The target is a response regulator receiver protein from Fischerella thermalis.

Target sequence: MKKILLIDDNKDFRSEICQSLIKMNFHVTEAANSFVGLQLAKEHYSNLNLIICDIDMPKLDGYIIFNELRKTFKITQVPFIFLTSSGKYESHKKAIEMGAKYYLIKSLDLYKILHIICTYLITQN

Starting nanobody, numbered sequentially along the chain: QVQLVESGGGLVQPGRSLRLSCAASGYDISGSFAAWYRQAPGKQRELVASIMSEDYPFYADSVKGRFTISRDNGKNTVYLQMNSLKPEDTAVYYCNVAANGYWGQGTQVTVSS

Computed backbone of the complex, before any changes:
Amino acid sequence: MKKILLIDDNKDFRSEICQSLIKMNFHVTEAANSFVGLQLAKEHYSNLNLIICDIDMPKLDGYIIFNELRKTFKITQVPFIFLTSSGKYESHKKAIEMGAKYYLIKSLDLYKILHIICTYLITQN
Amino acid sequence: QVQLVESGGGLVQPGRSLRLSCAASGYDISGSFAAWYRQAPGKQRELVASIMSEDYPFYADSVKGRFTISRDNGKNTVYLQMNSLKPEDTAVYYCNVAANGYWGQGTQVTVSS
């Protein structure tokens, strides 16, 4: 069973994504804030297939979490999908150059977001 | 018990068409993720097309414009219409429903002159 860590402080969005992914036979661990999210990511990094992370969180943003995990585990290939409330052009380019798999805007149709996530996970070994 | 029965594969000449069918039983495909994958000899299994809703399909770049995924909720069946077939489309095609859930046994498609 593929395992996802979902880090997002928006309860309604987080719950909707999580329930949908569980219905698609993924195991989802949730974190409602960046500190819990980083801790769970460090504890479970080698067992995760995907980290989905909100960028716009207070104190520890999603970029900081990404960088901390890459430093700590360096060659571990757990992919990241970033979510954001806004689509800043420089932020999108920077995220992809850092190695994020996708940079998604939360205002997208939920089915489009889920489609991208599910398609990615099914195609990974 | 969930069962997926694939059909419609075969040997065809380049440029021809085939329609693959995946009839599901024991699972209602309405509103669910459904996909077609393919695996050529010596290659990794790759996504060909997927659909989450009637209006939101996804296609691999190599098949865009030639293949169409669809489903018939009344027949609980997923389809892949394959037009303008090329030799590089030769593979075993697998149906998948519920993402990390269920797989069919595969149907061979061979495109050869």

All structures and outcomes here come from computation, with no affinity measured in the laboratory.

## Design 1: N100L

Binder N100, in CDR3, packs against target N25 and F26 and hydrogen-bonds to the backbones of M24 and N25. With leucine there, predicted binding is weaker than for the starting nanobody, our first incumbent. No reliable pose emerges. Leucine is similar in size but lacks the amide, which probably costs the bond to N25.

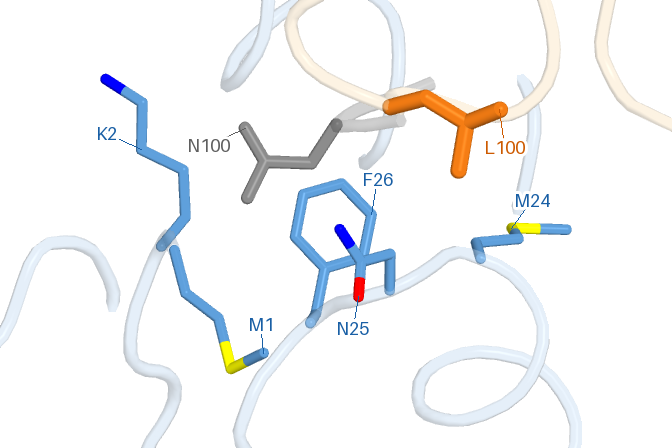
N100L near target M24, N25 and F26, with the old side chain gray, the new one orange and target residues blue. Each close-up shows one of several predicted models, with close polar atoms joined by dashes; a bond that most other predictions lack is treated as absent in the text.

## Design 2: F33R and I51P

In CDR1, F33 rests on target C118, while I51 in CDR2 only grazes target H115. The pair comes out behind in the prediction, and its placement is uncertain. Arginine may bring charge into a nonpolar contact, or proline may distort the strand leading into CDR2.

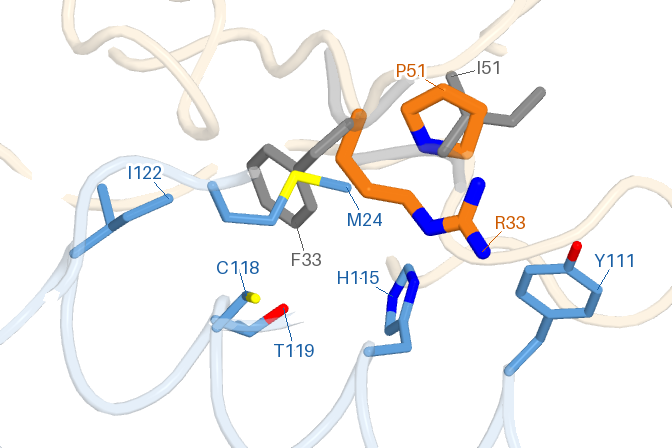
F33R and I51P, overlaid on the earlier pose, near target H115, C118 and I122.

## Design 3: Y56L and A98I

Binder Y56 lies against target Y111 and K112, and the backbone of A98 hydrogen-bonds to target N25. Predicted affinity is lower, with no dependable binding geometry. Leucine gives up a broad ring and its hydroxyl, while isoleucine could crowd CDR3; either might be responsible.

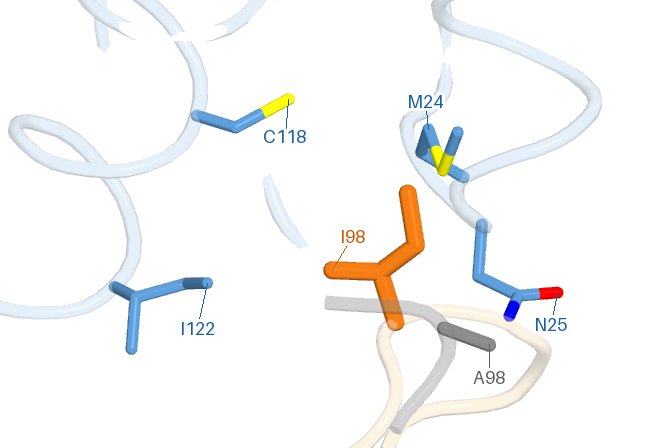
A98I, overlaid on the earlier pose, near target M24, N25, C118 and I122.

## Design 4: P57Y and A99W

P57 in CDR2 brushes target H115, and A99 in CDR3 nestles against target M24, F26 and I122. Together the mutations are predicted to be deleterious. The model cannot settle on a pose. Tryptophan may be too large for a space that suits a methyl group, though tyrosine also adds bulk.

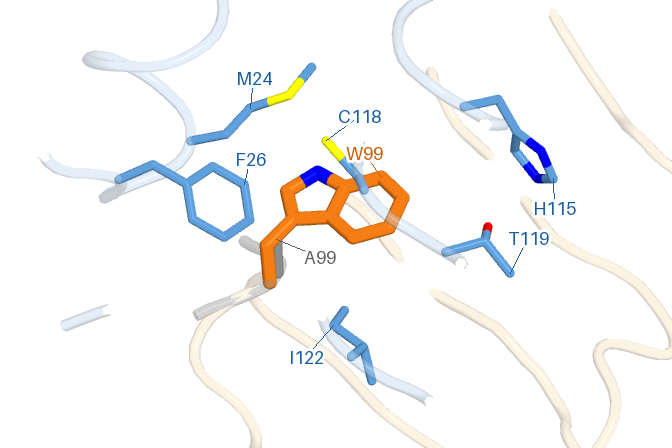
A99W near target M24, F26, C118 and I122.

## Design 5: N100R and G101T

This design replaces N100, with its bonds to the target's M24 and N25 backbone, and G101, which lightly touches target N25. It is predicted to diminish binding, and the new contacts cannot be trusted. Arginine may be too long to reproduce the amide's bond, and threonine may restrict a turn that glycine permits.

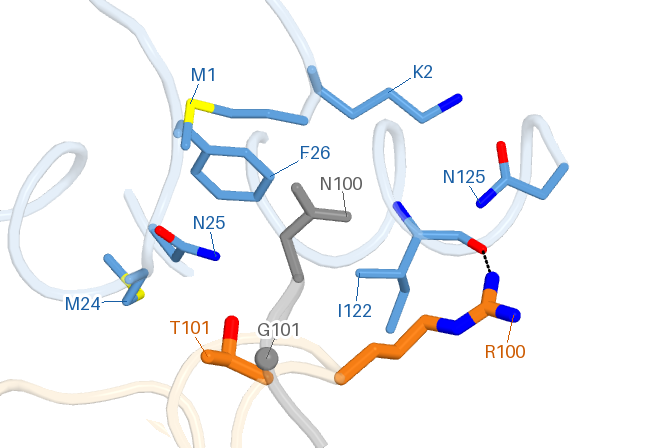
N100R and G101T near target K2, M24, N25 and F26.

## Design 6: M52I and F58Y

Binder M52 reaches target M24, Y111, L114 and H115, and F58 also leans on H115. Predicted binding is weaker, without a credible pose. Both mutations look conservative, but branched isoleucine may not follow methionine's flexible path between two helices. The added hydroxyl at 58 could also contribute.

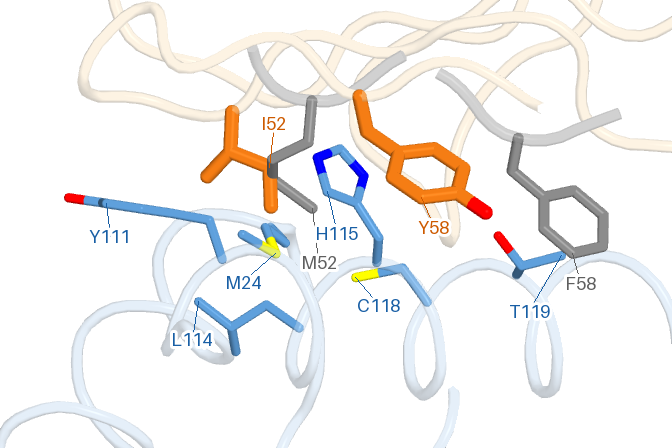
M52I and F58Y near target M24, Y111, L114 and H115.

## Design 7: S32D and Y56A

S32 in CDR1 has only marginal contact with target M24, whereas Y56 covers target Y111 and K112. The design comes out behind in the prediction and has no well-defined pose. Losing the ring at 56 is a possible cause shared with design 3, but the new charge at 32 confounds the comparison.

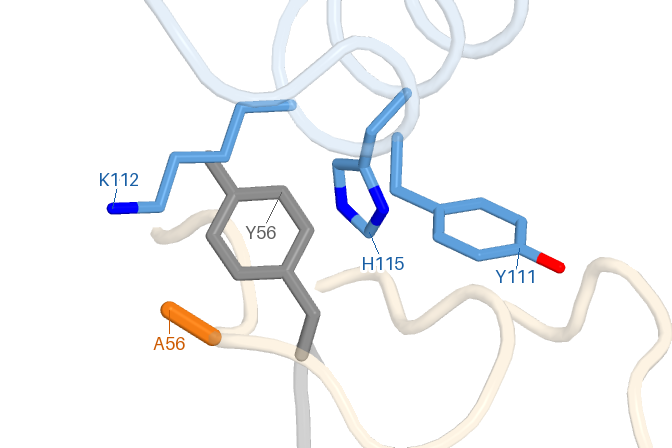
Y56A near target Y111, K112 and H115.

## Design 8: N100I

Isoleucine now replaces the asparagine that fits against target M24, N25 and F26. This single mutation is predicted to be deleterious, and the docking is again unreliable. Two hydrophobic replacements have each lost ground alone, suggesting that polar bonding matters more here than nonpolar surface.

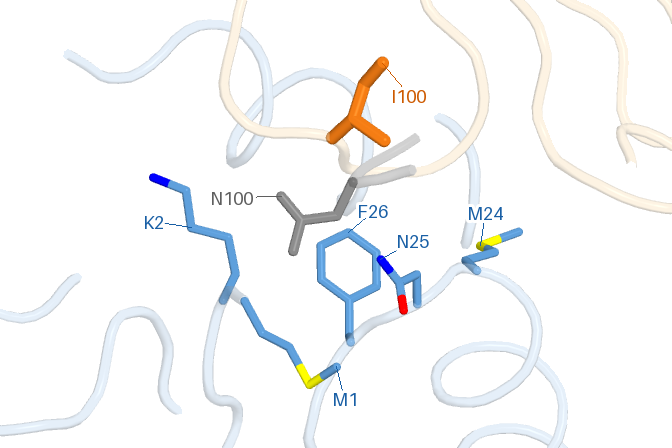
N100I near target M24, N25 and F26.

## Design 9: S32P and A99I

Binder S32 skims target M24, and A99 sits against target M24, F26 and I122. Predicted affinity is lower with the pair, and no convincing complex forms in the model. As in design 4, position 99 may lack room, although proline could separately reshape CDR1.

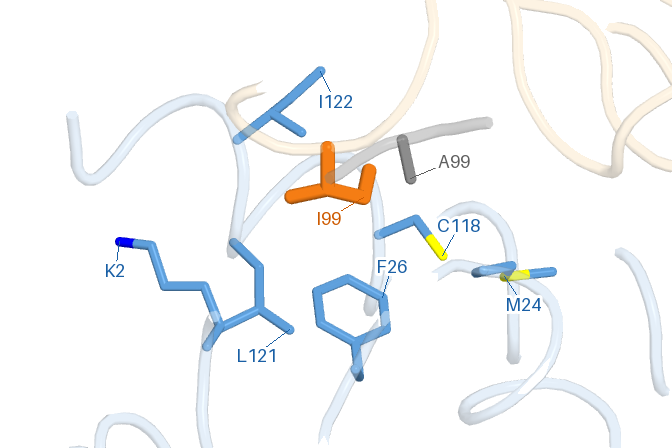
A99I near target M24, F26, L121 and I122.

## Design 10: F33L and G101L

F33 contacts target C118, and G101 sits at the edge of target N25. These mutations are predicted to diminish binding, leaving the pose unresolved. Leucine keeps position 33 nonpolar but may not fill the ring's space; at 101 it removes glycine's backbone freedom.

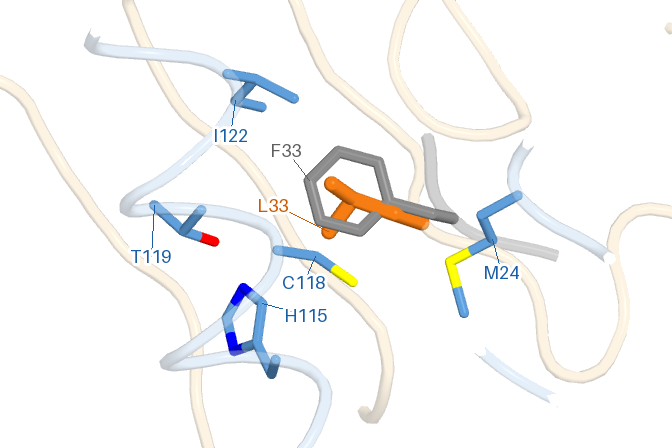
F33L near target H115, C118, T119 and I122.

## Design 11: S50G and N96S

Binder S50 hydrogen-bonds to target H115 and T119, while N96 just reaches target I122. Predicted binding is weaker, and the orientation is uncertain. Glycine has no hydroxyl for those bonds, a plausible explanation, though the effect of shortening 96 is not isolated.

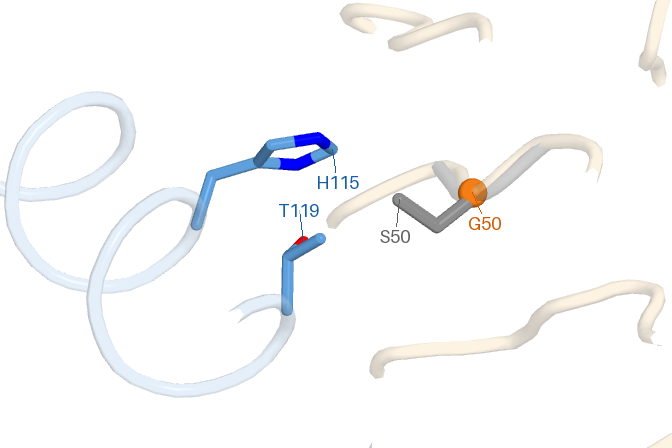
S50G, overlaid on the earlier pose, near target H115 and T119.

## Design 12: P57T

Threonine replaces P57, which has only glancing contact with target H115. The design comes out ahead in the prediction and becomes the incumbent.

T57 touches H115 just as lightly, so the changes lie elsewhere. Binder Y56 gains a hydrogen bond to target D109, and framework Y37 gains one to the backbone of target I122. Meanwhile, binder A98, A99 and W103 lose their bond or packing with target N25, M24 and I122, respectively. Removing proline's constraint may let CDR2 settle differently.

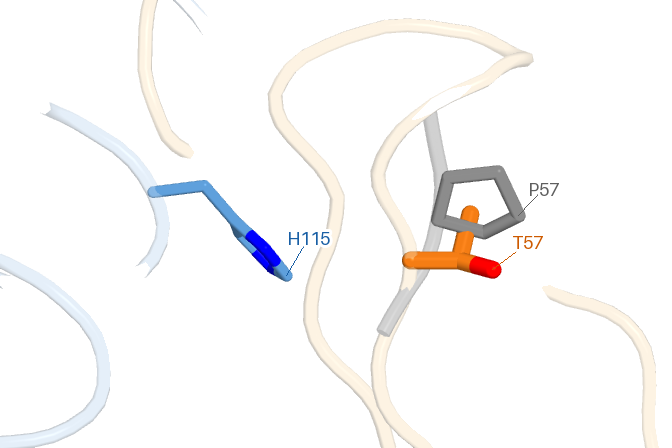
P57T beside target H115.

## Design 13: S53L and E54D

In the P57T incumbent, neither S53 nor E54 in CDR2 contacts the target consistently. Mutating both is predicted to be deleterious. No trustworthy pose results, and the contacts offer no explanation.

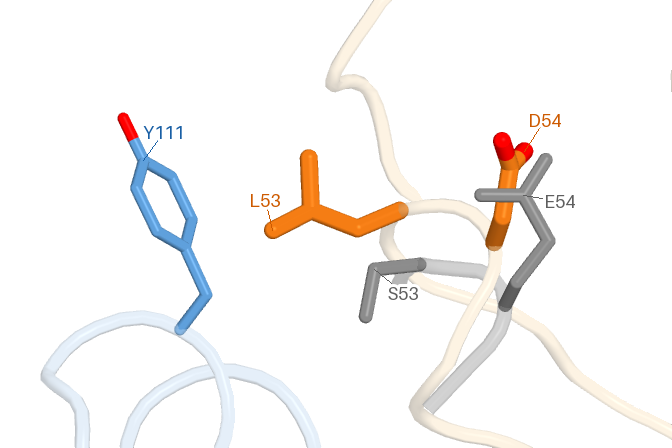
S53L and E54D near target Y111.

## Design 14: G31N and E54D

G31 in CDR1 grazes target M24 and Y111, and E54 has no persistent partner. Predicted affinity is higher, so both mutations join P57T in the incumbent.

The pose shifts. N31 makes no lasting contact, but D54 hydrogen-bonds to target Y111, perhaps because the shorter acid positions its carboxylate better. Binder Y37 trades its bond to the target's I122 backbone for one to T119 and packs against T119 and T123. Binder F33 loses packing with target T119 and I122. Since E54D also appears in design 13, its value may depend on its partner mutation.

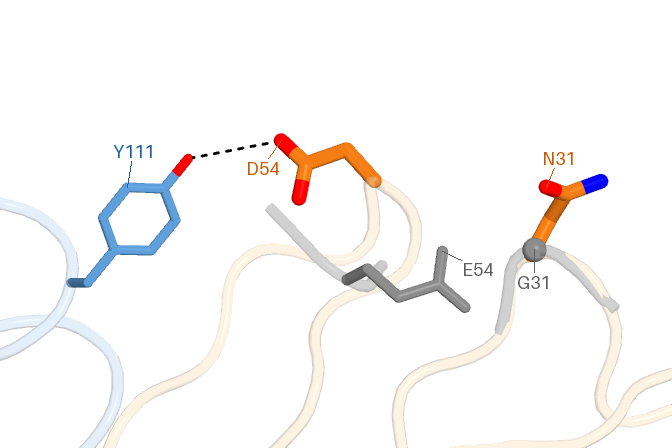
G31N and E54D near target Y111, with the old binder overlaid on the new pose.

## Design 15: A34V and S53L

A34 in CDR1 makes no steady contact, and S53 now brushes target K23. The pair is predicted to boost binding greatly, and both mutations are carried forward.

L53 packs against target S20, K23 and M24, where methionine and lysine's hydrocarbon stem offer a suitable nonpolar surface. V34 still has no regular partner and may act through the nanobody's core. The pose shifts again: binder Y27 and the D28 backbone hydrogen-bond to target N25, while Y37 leaves target T119 and T123. The contrast with design 13 suggests that L53 needs the right surroundings, perhaps supplied by N31 or V34.

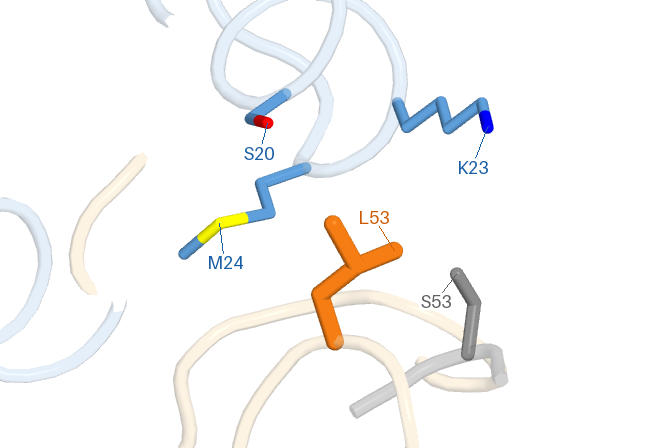
S53L against target S20, K23 and M24.

## Design 16: F33E

In this incumbent, F33 spans target H115, C118, T119 and I122. With glutamate there, predicted binding is much weaker, and no reliable pose remains. Replacing a ring with a carboxylate probably sacrifices packing and puts charge against a largely nonpolar helix face.

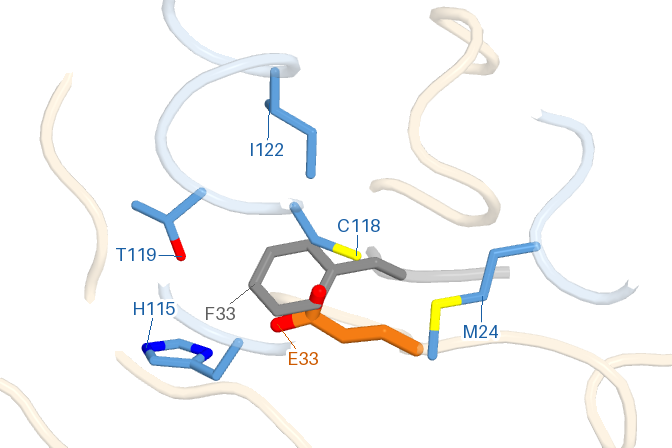
F33E near target H115, C118, T119 and I122.

## What the predictions favor

Design 15 is the best overall, carrying G31N, A34V, S53L, E54D and P57T. Its modelled interface is confident, and its predicted binding is far stronger than the starting nanobody's.

Final sequence: QVQLVESGGGLVQPGRSLRLSCAASGYDISNSFVAWYRQAPGKQRELVASIMLDDYTFYADSVKGRFTISRDNGKNTVYLQMNSLKPEDTAVYYCNVAANGYWGQGTQVTVSS

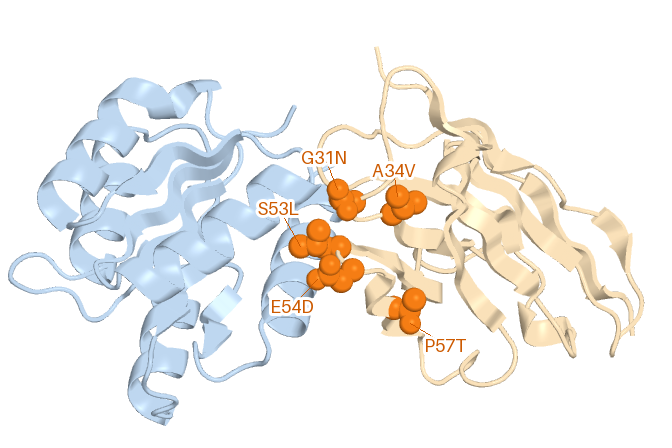
The final complex, with the target pale blue, the binder pale orange and the mutated side chains as orange spheres.

The predictions favor covering the target helix from Y111 to I122 with aromatic and nonpolar side chains. Binder F33 lies centrally, M52 reaches Y111, L114 and H115, Y56 and F58 rest on Y111 and H115, and framework Y37 and W103 meet I122. Short polar groups complete this face, with binder S50 bonding to H115 and D54 to Y111.

On the neighboring helix, leucine at binder 53 suits target S20, K23 and M24, given a compatible background. Threonine is preferred to proline at binder 57. Target N25 takes hydrogen bonds from binder Y27, D28 and S32. Small residues at binder 98 and 99 fit against target F26, and binder N100 now bonds to the backbone of target M1.

The clearest things to avoid are a negative charge at binder 33 and leucine or isoleucine at 100. Adding bulk at 98, 99 or 101, or removing the ring at 56 or the hydroxyl at 50, also looks unfavorable, though that evidence comes only from paired mutations.